# Fitting a nanobody to UPF0102 protein KT71_10337

How does a binder grip a surface where small, oily side chains lie among polar ones? This site on UPF0102 protein KT71_10337, from Gammaproteobacteria, combines a helix bearing alanines and a leucine, strands offering cysteine and phenylalanine, and a loop with histidine and proline. A binder has to cover the nonpolar parts without leaving buried polar groups short of hydrogen bonds.

Target sequence: MVSGDDFEARSAALLKSYGLRILDTQYRCKAGEIDIIACDEHHLLFVEVRARRHRSHGGAAASVNRAKQCRIARCAAYFLNRHPQWCHLPCRFDVIAWEPGCAGQSFEARWIQAAFIT

Starting nanobody: QLQLVESGGGLVQPGGSLRLSCEASGSVSNILAMAWYRQAPGKQRELVAWISSGGSTGYADSVKGRFTISRDNAKNTVYLQMNSLRPEDTAIYYCAAKQLWGGSLEHHWGKGTPVTVSS

In silico complex, binder last:
Amino acid sequence: MVSGDDFEARSAALLKSYGLRILDTQYRCKAGEIDIIACDEHHLLFVEVRARRHRSHGGAAASVNRAKQCRIARCAAYFLNRHPQWCHLPCRFDVIAWEPGCAGQSFEARWIQAAFIT
Amino acid sequence: QLQLVESGGGLVQPGGSLRLSCEASGSVSNILAMAWYRQAPGKQRELVAWISSGGSTGYADSVKGRFTISRDNAKNTVYLQMNSLRPEDTAIYYCAAKQLWGGSLEHHWGKGTPVTVSS
């Protein structure tokens, strides 16, 4: 996490502003960790929050390598086993990437929905 | 590959009962939950009932008290007992399963079984 900026909290606020319910933050288990777990009536969302001090290419900002994807999926399964009320919802894996804006003075969010499948 | 096969649908009069079955076969390990959804013509698919691997269950408000979901672990089969059926229960009923397979969290669908409630 980038010191002095709480991008996870800002990401949770962004998700809430679009009507999502935050279920947990910084969820940790044996298999890994998930930055934000949220839901709406259609999906259970597992959100990875990323921050860069310099702008990146759009694809690089969204990229989560396969090993990380697998850890997130296993951690999501662990969460679902312990919270069965959510187990029926289709899952979606999102990325919220924070980068400096065009002027470089403030951070802007890029919310990439369905950043990886499974 | 996980396969889901529904059966037990048909034509029934209002007030009647049906029991749907969904048999899971193939790669059946690490199924976290199974569920029944339904889709009436021109409508969105909606959740009916779910059962987790740990035995927890839940129901849509429209079917509570009338439908019961259950599981036979030995047969990898989930059932939906539908009682006091109404014309509004007419739909294609789909079985679904959530599975952790090959490092991925997957959501599988059956082909569906039609249920018609009509005089």

Residues are numbered sequentially along each chain, not by an antibody scheme. All structures and binding effects here are computed rather than measured, and may be mistaken. Each variant is made from, and compared with, the incumbent, the best design so far.

## Leu32Tyr

In the binder's CDR1 loop, Leu32 rests against Ala77 and Leu80 of the target helix. Can tyrosine do that job? The replacement is computed to be strongly unfavorable. No reliable pose emerges, so one can only infer that the large ring is a poor fit beside the helix. Leucine stays.

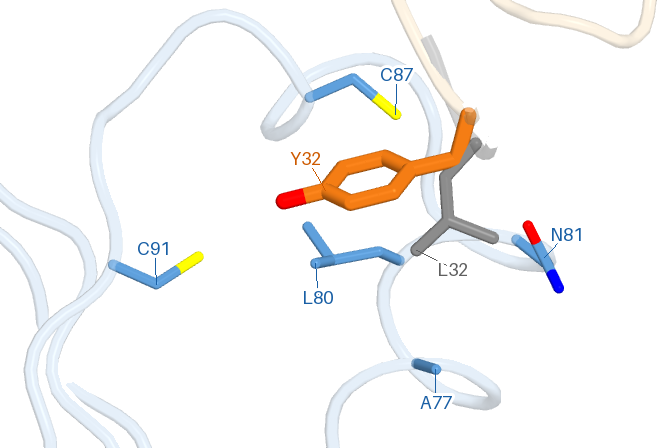
Leu32Tyr, with the old side chain in gray, the new one in orange, and target residues including Ala77 and Leu80 in blue. In every panel, a dashed line is a polar contact in that particular model; some don't hold up in repeat predictions, and the text doesn't count them.

## Ser56Trp

What happens when Ser56, a CDR2 residue touching the target's Pro84, becomes tryptophan? This variant is computed to be far less favorable, and its placement on the target is uncertain. Aromatic rings often stack well on proline, but one this bulky may lack room here.

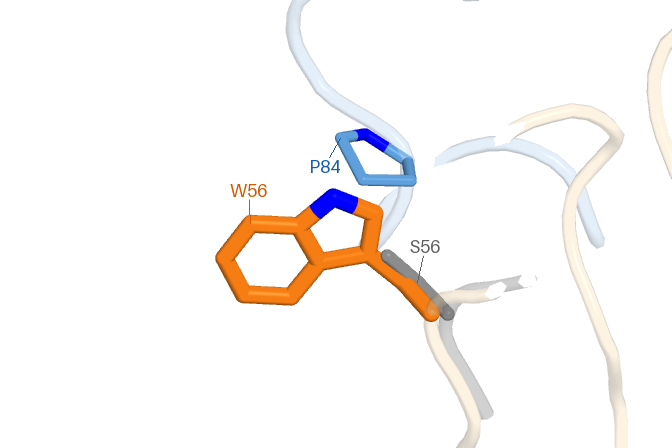
Ser56Trp beside the target's Pro84.

## Leu105Ile

Leu105 in CDR3 sits against a hydrophobic patch formed by the target's Ala76, Cys91 and Phe93. Will its isomer serve? Isoleucine is computed to be highly unfavorable, with no dependable binding geometry. The two residues are equal in size but branch at different carbons, which suggests that this patch is selective about shape.

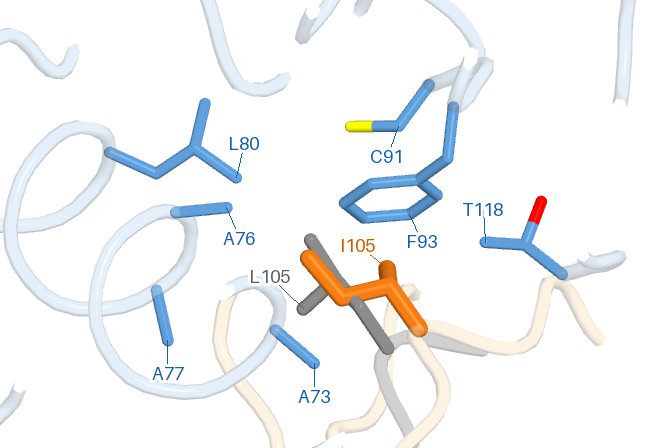
Leu105Ile among target residues including Ala76, Cys91 and Phe93.

## Trp50Met

Trp50 in CDR2 spreads across the target's Pro84, Gln85, Cys87 and His88. Can flexible methionine cover that ground? The computed effect is strongly unfavorable, and the complex cannot be modelled with confidence. Methionine is hydrophobic, but it probably cannot stand in for the flat, rigid face of a large ring.

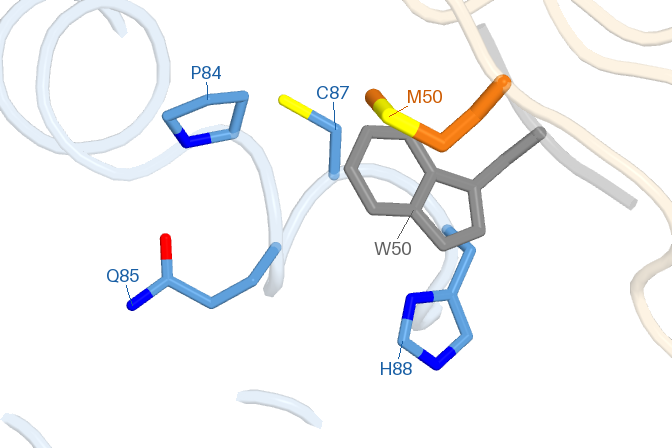
Trp50Met facing the target's Pro84, Gln85, Cys87 and His88.

## Trp50Asn, Leu100Tyr and His107Trp

Here Trp50 changes along with two CDR3 residues: Leu100, which lies on the target's Ala73, Arg74 and Ala77, and His107, which meets its Pro90. Does shifting aromatic bulk from CDR2 to CDR3 help?

The combination is computed to be very unfavorable and yields no trustworthy pose. Losing the ring at binder position 50 is a plausible cause, though the three effects cannot be separated. The starting design remains the incumbent.

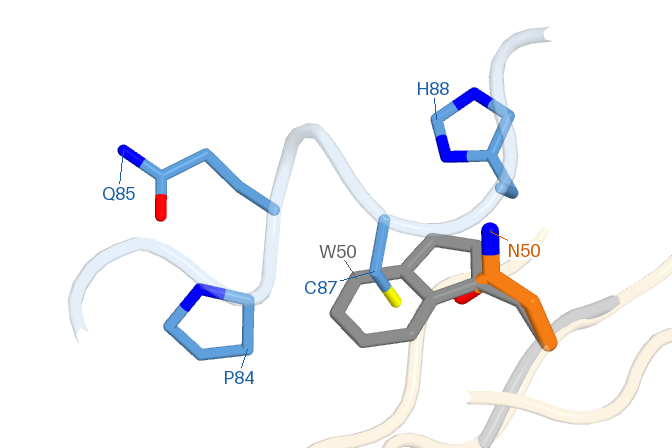
Trp50Asn, laid onto the earlier design's pose, with the target's Pro84, Gln85, Cys87 and His88.

## Ala33Gly

Ala33 in CDR1 contacts the target's Cys87. What does removing its methyl group do? The replacement is computed to be favorable, and the variant becomes the incumbent. Gly33 only grazes Cys87, so the contacts do not explain the gain. Extra room or backbone freedom may help its neighbors settle.

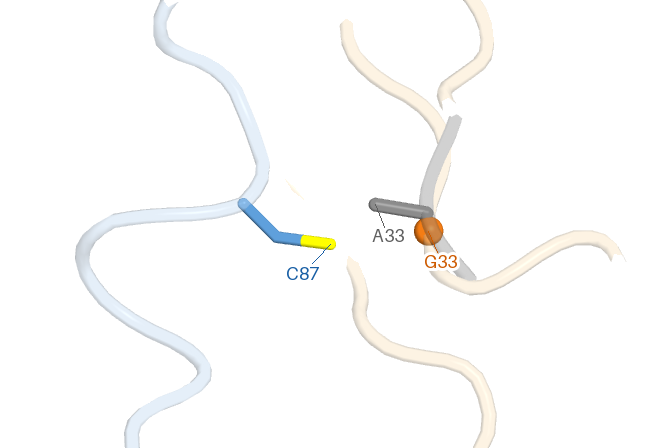
Ala33Gly next to the target's Cys87.

## Trp101Tyr, Ser104Gly and Glu106Tyr

In the incumbent's CDR3, Trp101 has no lasting contact with the target, Ser104 hydrogen-bonds to target Arg66 and leans on Thr118, and Glu106 brushes that same threonine. How do two tyrosines and a glycine compare?

Together they are computed to be favorable, and all three are carried forward. Tyr101 still has no stable partner, Gly104 loses the hydrogen bond and only skims the target's Ala73 and Thr118, and Tyr106 lies against Thr118. The ring's packing or a more pliable loop might account for the gain, but no single replacement can take the credit.

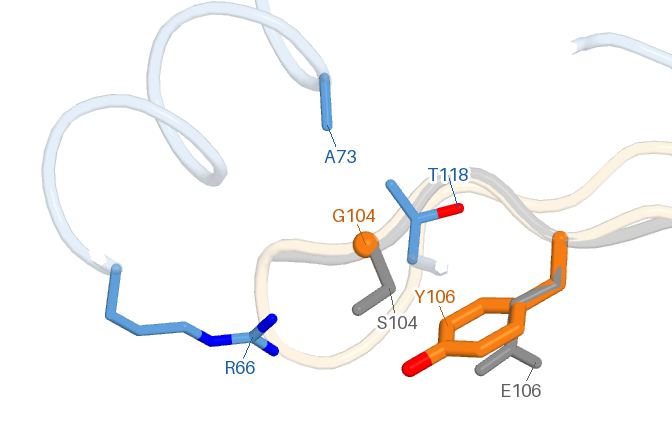
Ser104Gly and Glu106Tyr with the target's Arg66, Ala73 and Thr118.

## Leu105Val

The binder's Leu105 now presses on the target's Cys91 and Phe93, while its backbone hydrogen-bonds to Thr118. Is the smaller valine enough? It is computed to be strongly unfavorable, leaving no credible pose. Like isoleucine, valine branches right beside the backbone, so leucine's more distant fork may be what reaches the patch.

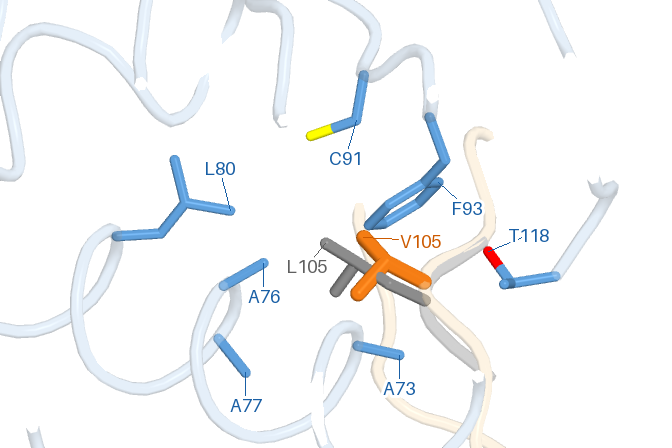
Leu105Val with target residues including Cys91, Phe93 and Thr118.

## Leu32Ile

Does branching matter at the binder's Leu32, on the target's Ala77 and Leu80? Isoleucine is computed to be about neutral, and the incumbent stands. Ile32 keeps both contacts. Elsewhere, binder Trp50 gains contact with target Cys87, and the backbone of binder Gly102 hydrogen-bonds to target Arg66, without a net benefit. Position 32 seems content with either aliphatic isomer.

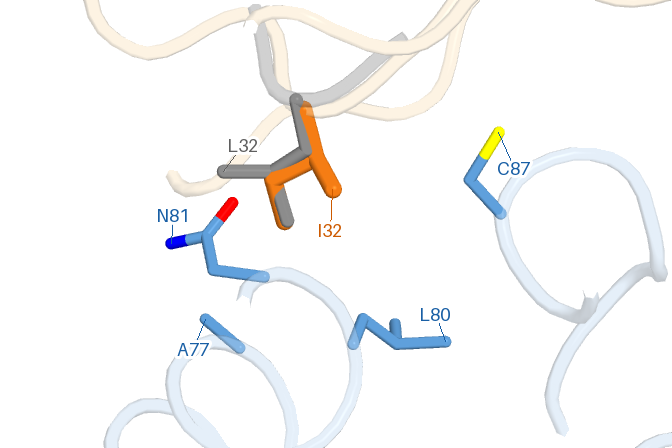
Leu32Ile near the target's Ala77, Leu80, Asn81 and Cys87.

## Trp50His, Leu100Gln and Tyr106His

The binder's Trp50 covers target Pro84, Gln85 and His88, its Leu100 covers Ala73, Arg74 and Ala77, and its Tyr106 covers Thr118. Can more polar side chains take over? The set is computed to be unfavorable and is not kept.

His50 loses Pro84, Gln100 holds only Ala77, and His106 hardly reaches Thr118. Binder Leu105 trades target Phe93 for Ala76, Ala77 and Leu80, while binder Lys98 stops packing against target Cys87. Thinner coverage at several places is the likely cost, with each replacement's share unknown.

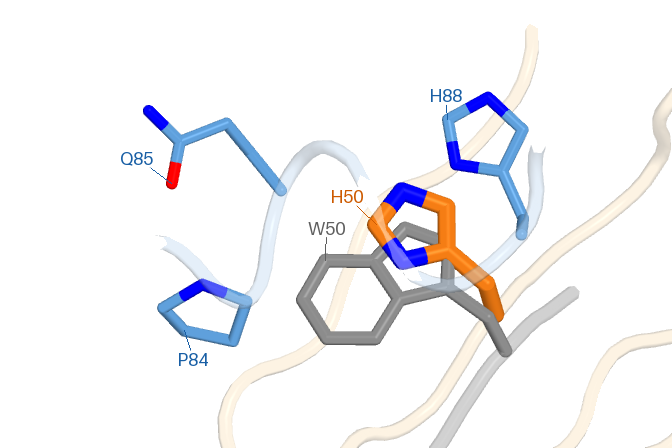
Trp50His with the target's Pro84, Gln85 and His88.

## Ser56Asn

The binder's Ser56 now makes only glancing contact with the target's Pro84. Would the somewhat longer asparagine make a difference? The computed outcome is essentially unchanged, so serine stays. Asn56 does settle against Pro84, and binder Trp50 picks up target Cys87, but these additions appear to be worth little.

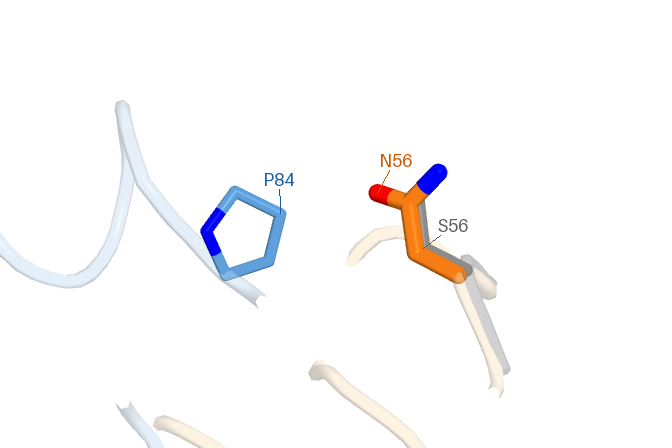
Ser56Asn beside the target's Pro84.

## Trp50Tyr

Can tyrosine replace the binder's Trp50 over the target's Pro84, Gln85 and His88? The exchange is computed to be roughly neutral, and the incumbent keeps tryptophan. Tyr50 gives up Pro84 but holds Gln85 and His88. Set beside the methionine result, this suggests that a broad aromatic face matters more than tryptophan itself.

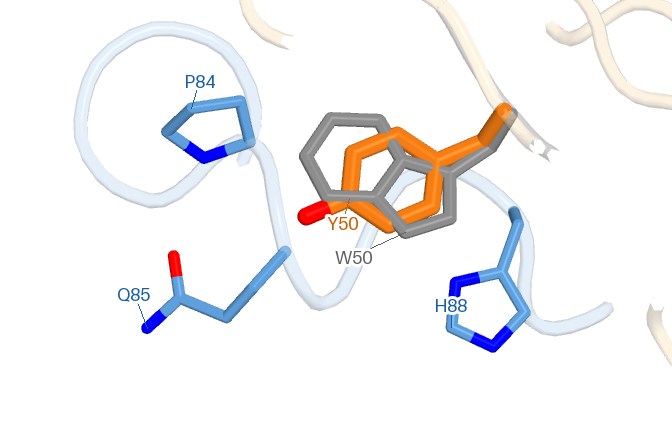
Trp50Tyr facing the target's Pro84, Gln85 and His88.

## Leu100Gly

What if the binder's Leu100, lying along the target's Ala73, Arg74 and Ala77, loses its side chain altogether? Glycine is computed to be highly unfavorable. It retains just a faint touch on Ala77, although binder Leu105 gains contact with target Ala77 and Leu80. Uncovering this stretch of helix is probably the main penalty.

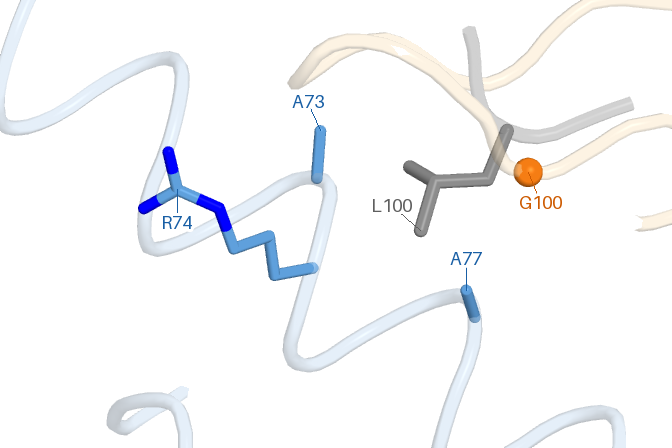
Leu100Gly with the target's Ala73, Arg74 and Ala77.

## Gly103Ile

Gly103 in CDR3 passes lightly over the target's Gln69, Cys70 and Ala73. Is there use for an isoleucine here? The variant is computed to be far less favorable than the incumbent.

Yet Ile103 packs against target Arg66, Gln69 and Cys70, and binder Leu105 adds target Ala76, so the contacts alone do not explain the loss. The loop may need glycine's backbone freedom, or an oily side chain may suit these largely polar neighbors poorly.

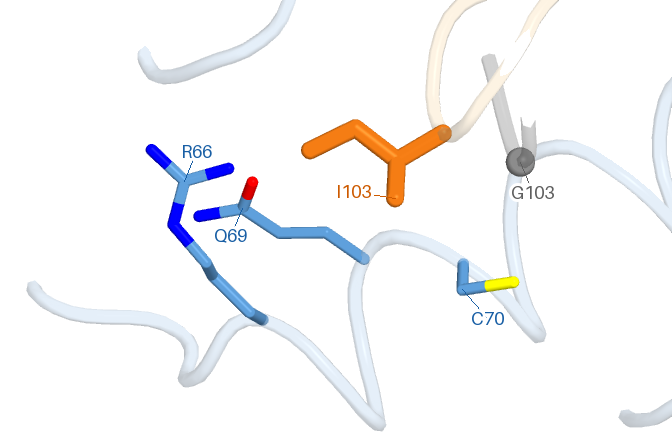
Gly103Ile with the target's Arg66, Gln69 and Cys70.

## Leu100Tyr

How does tyrosine fare as a lone replacement for the binder's Leu100, against the target's Ala73, Arg74 and Ala77? It is computed to be favorable and joins the incumbent.

Tyr100 touches the same residues, while binder Leu105 gains target Leu80 and binder Tyr106 loses its packing on Thr118. A flat ring plausibly covers the alanines and the arginine side chain more fully. The earlier setback involving Leu100Tyr therefore probably came from Trp50Asn, His107Trp or the different background.

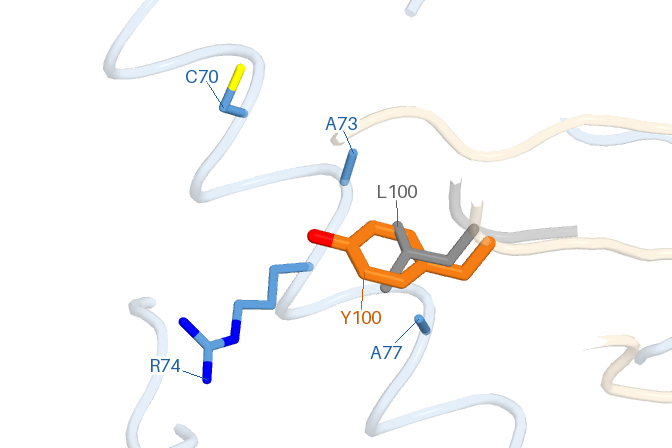
Leu100Tyr with the target's Cys70, Ala73, Arg74 and Ala77.

## Ser52Asn, Tyr101Trp and His107Leu

Ser52 in CDR2 touches the target's Pro84, binder Tyr101 has no persistent contact, and binder His107 rests on the target's His88 and Pro90. What comes of changing all three? The result is computed to be strongly unfavorable, with no reliable pose, and the incumbent stands. Positions 52 and 107 are the likelier causes because they touch the target, but neither is tested alone.

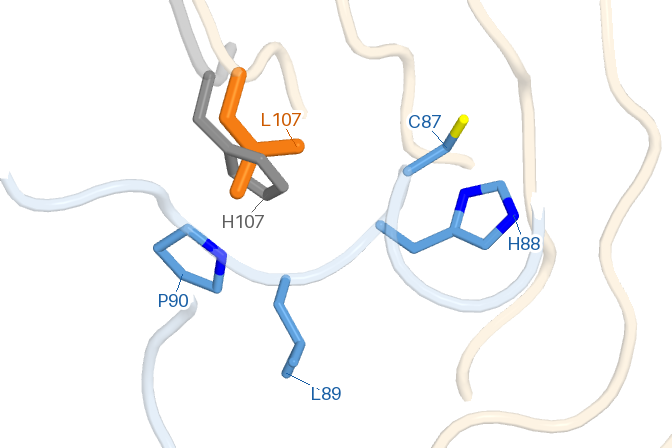
His107Leu with the target's Cys87, His88, Leu89 and Pro90.

## Ala33Gly, Leu100Tyr, Trp101Tyr, Ser104Gly and Glu106Tyr together

The best design overall carries these five replacements. It is computed to be far more favorable than the start, and its interface is predicted with confidence.

Final nanobody: QLQLVESGGGLVQPGGSLRLSCEASGSVSNILGMAWYRQAPGKQRELVAWISSGGSTGYADSVKGRFTISRDNAKNTVYLQMNSLRPEDTAIYYCAAKQYYGGGLYHHWGKGTPVTVSS

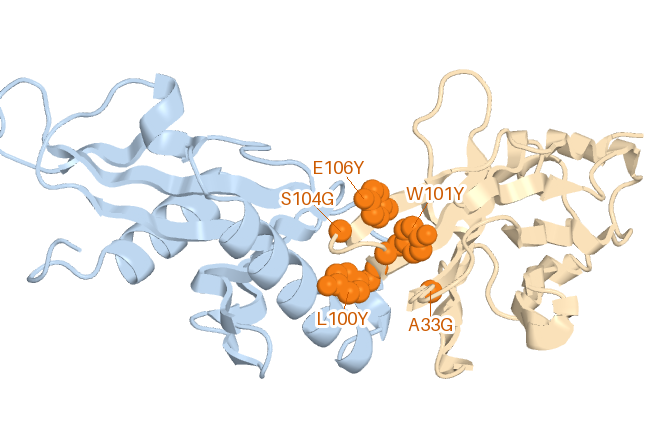
The whole final complex, with the target in pale blue, the binder in pale orange and the side chains that differ from the start as orange spheres.

## What this target wants from a binder

The predictions favor well-shaped nonpolar cover for the target's helix and the strand beside it. Binder position 100 prefers tyrosine over leucine, and leucine far over glycine. Position 105 wants leucine against target Cys91 and Phe93, while position 32 accepts leucine or isoleucine on target Ala77 and Leu80. Over target Gln85 and His88, position 50 calls for tryptophan or tyrosine.

In the final model, the binder's framework Tyr37 hydrogen-bonds to target His88, and its Lys98 to the backbone of target Cys87 and Leu89. Neither is varied, so their importance is inferred from structure. The binder's Leu47, Ser52 and His107 add packing nearby and seem prudent to keep.

The predictions also favor glycine at binder positions 33 and 103. They argue against tyrosine at 32, methionine at 50, tryptophan at 56, and isoleucine or valine at 105. Extra contacts alone do not ensure better predicted binding, since the side chain's shape must also suit its place.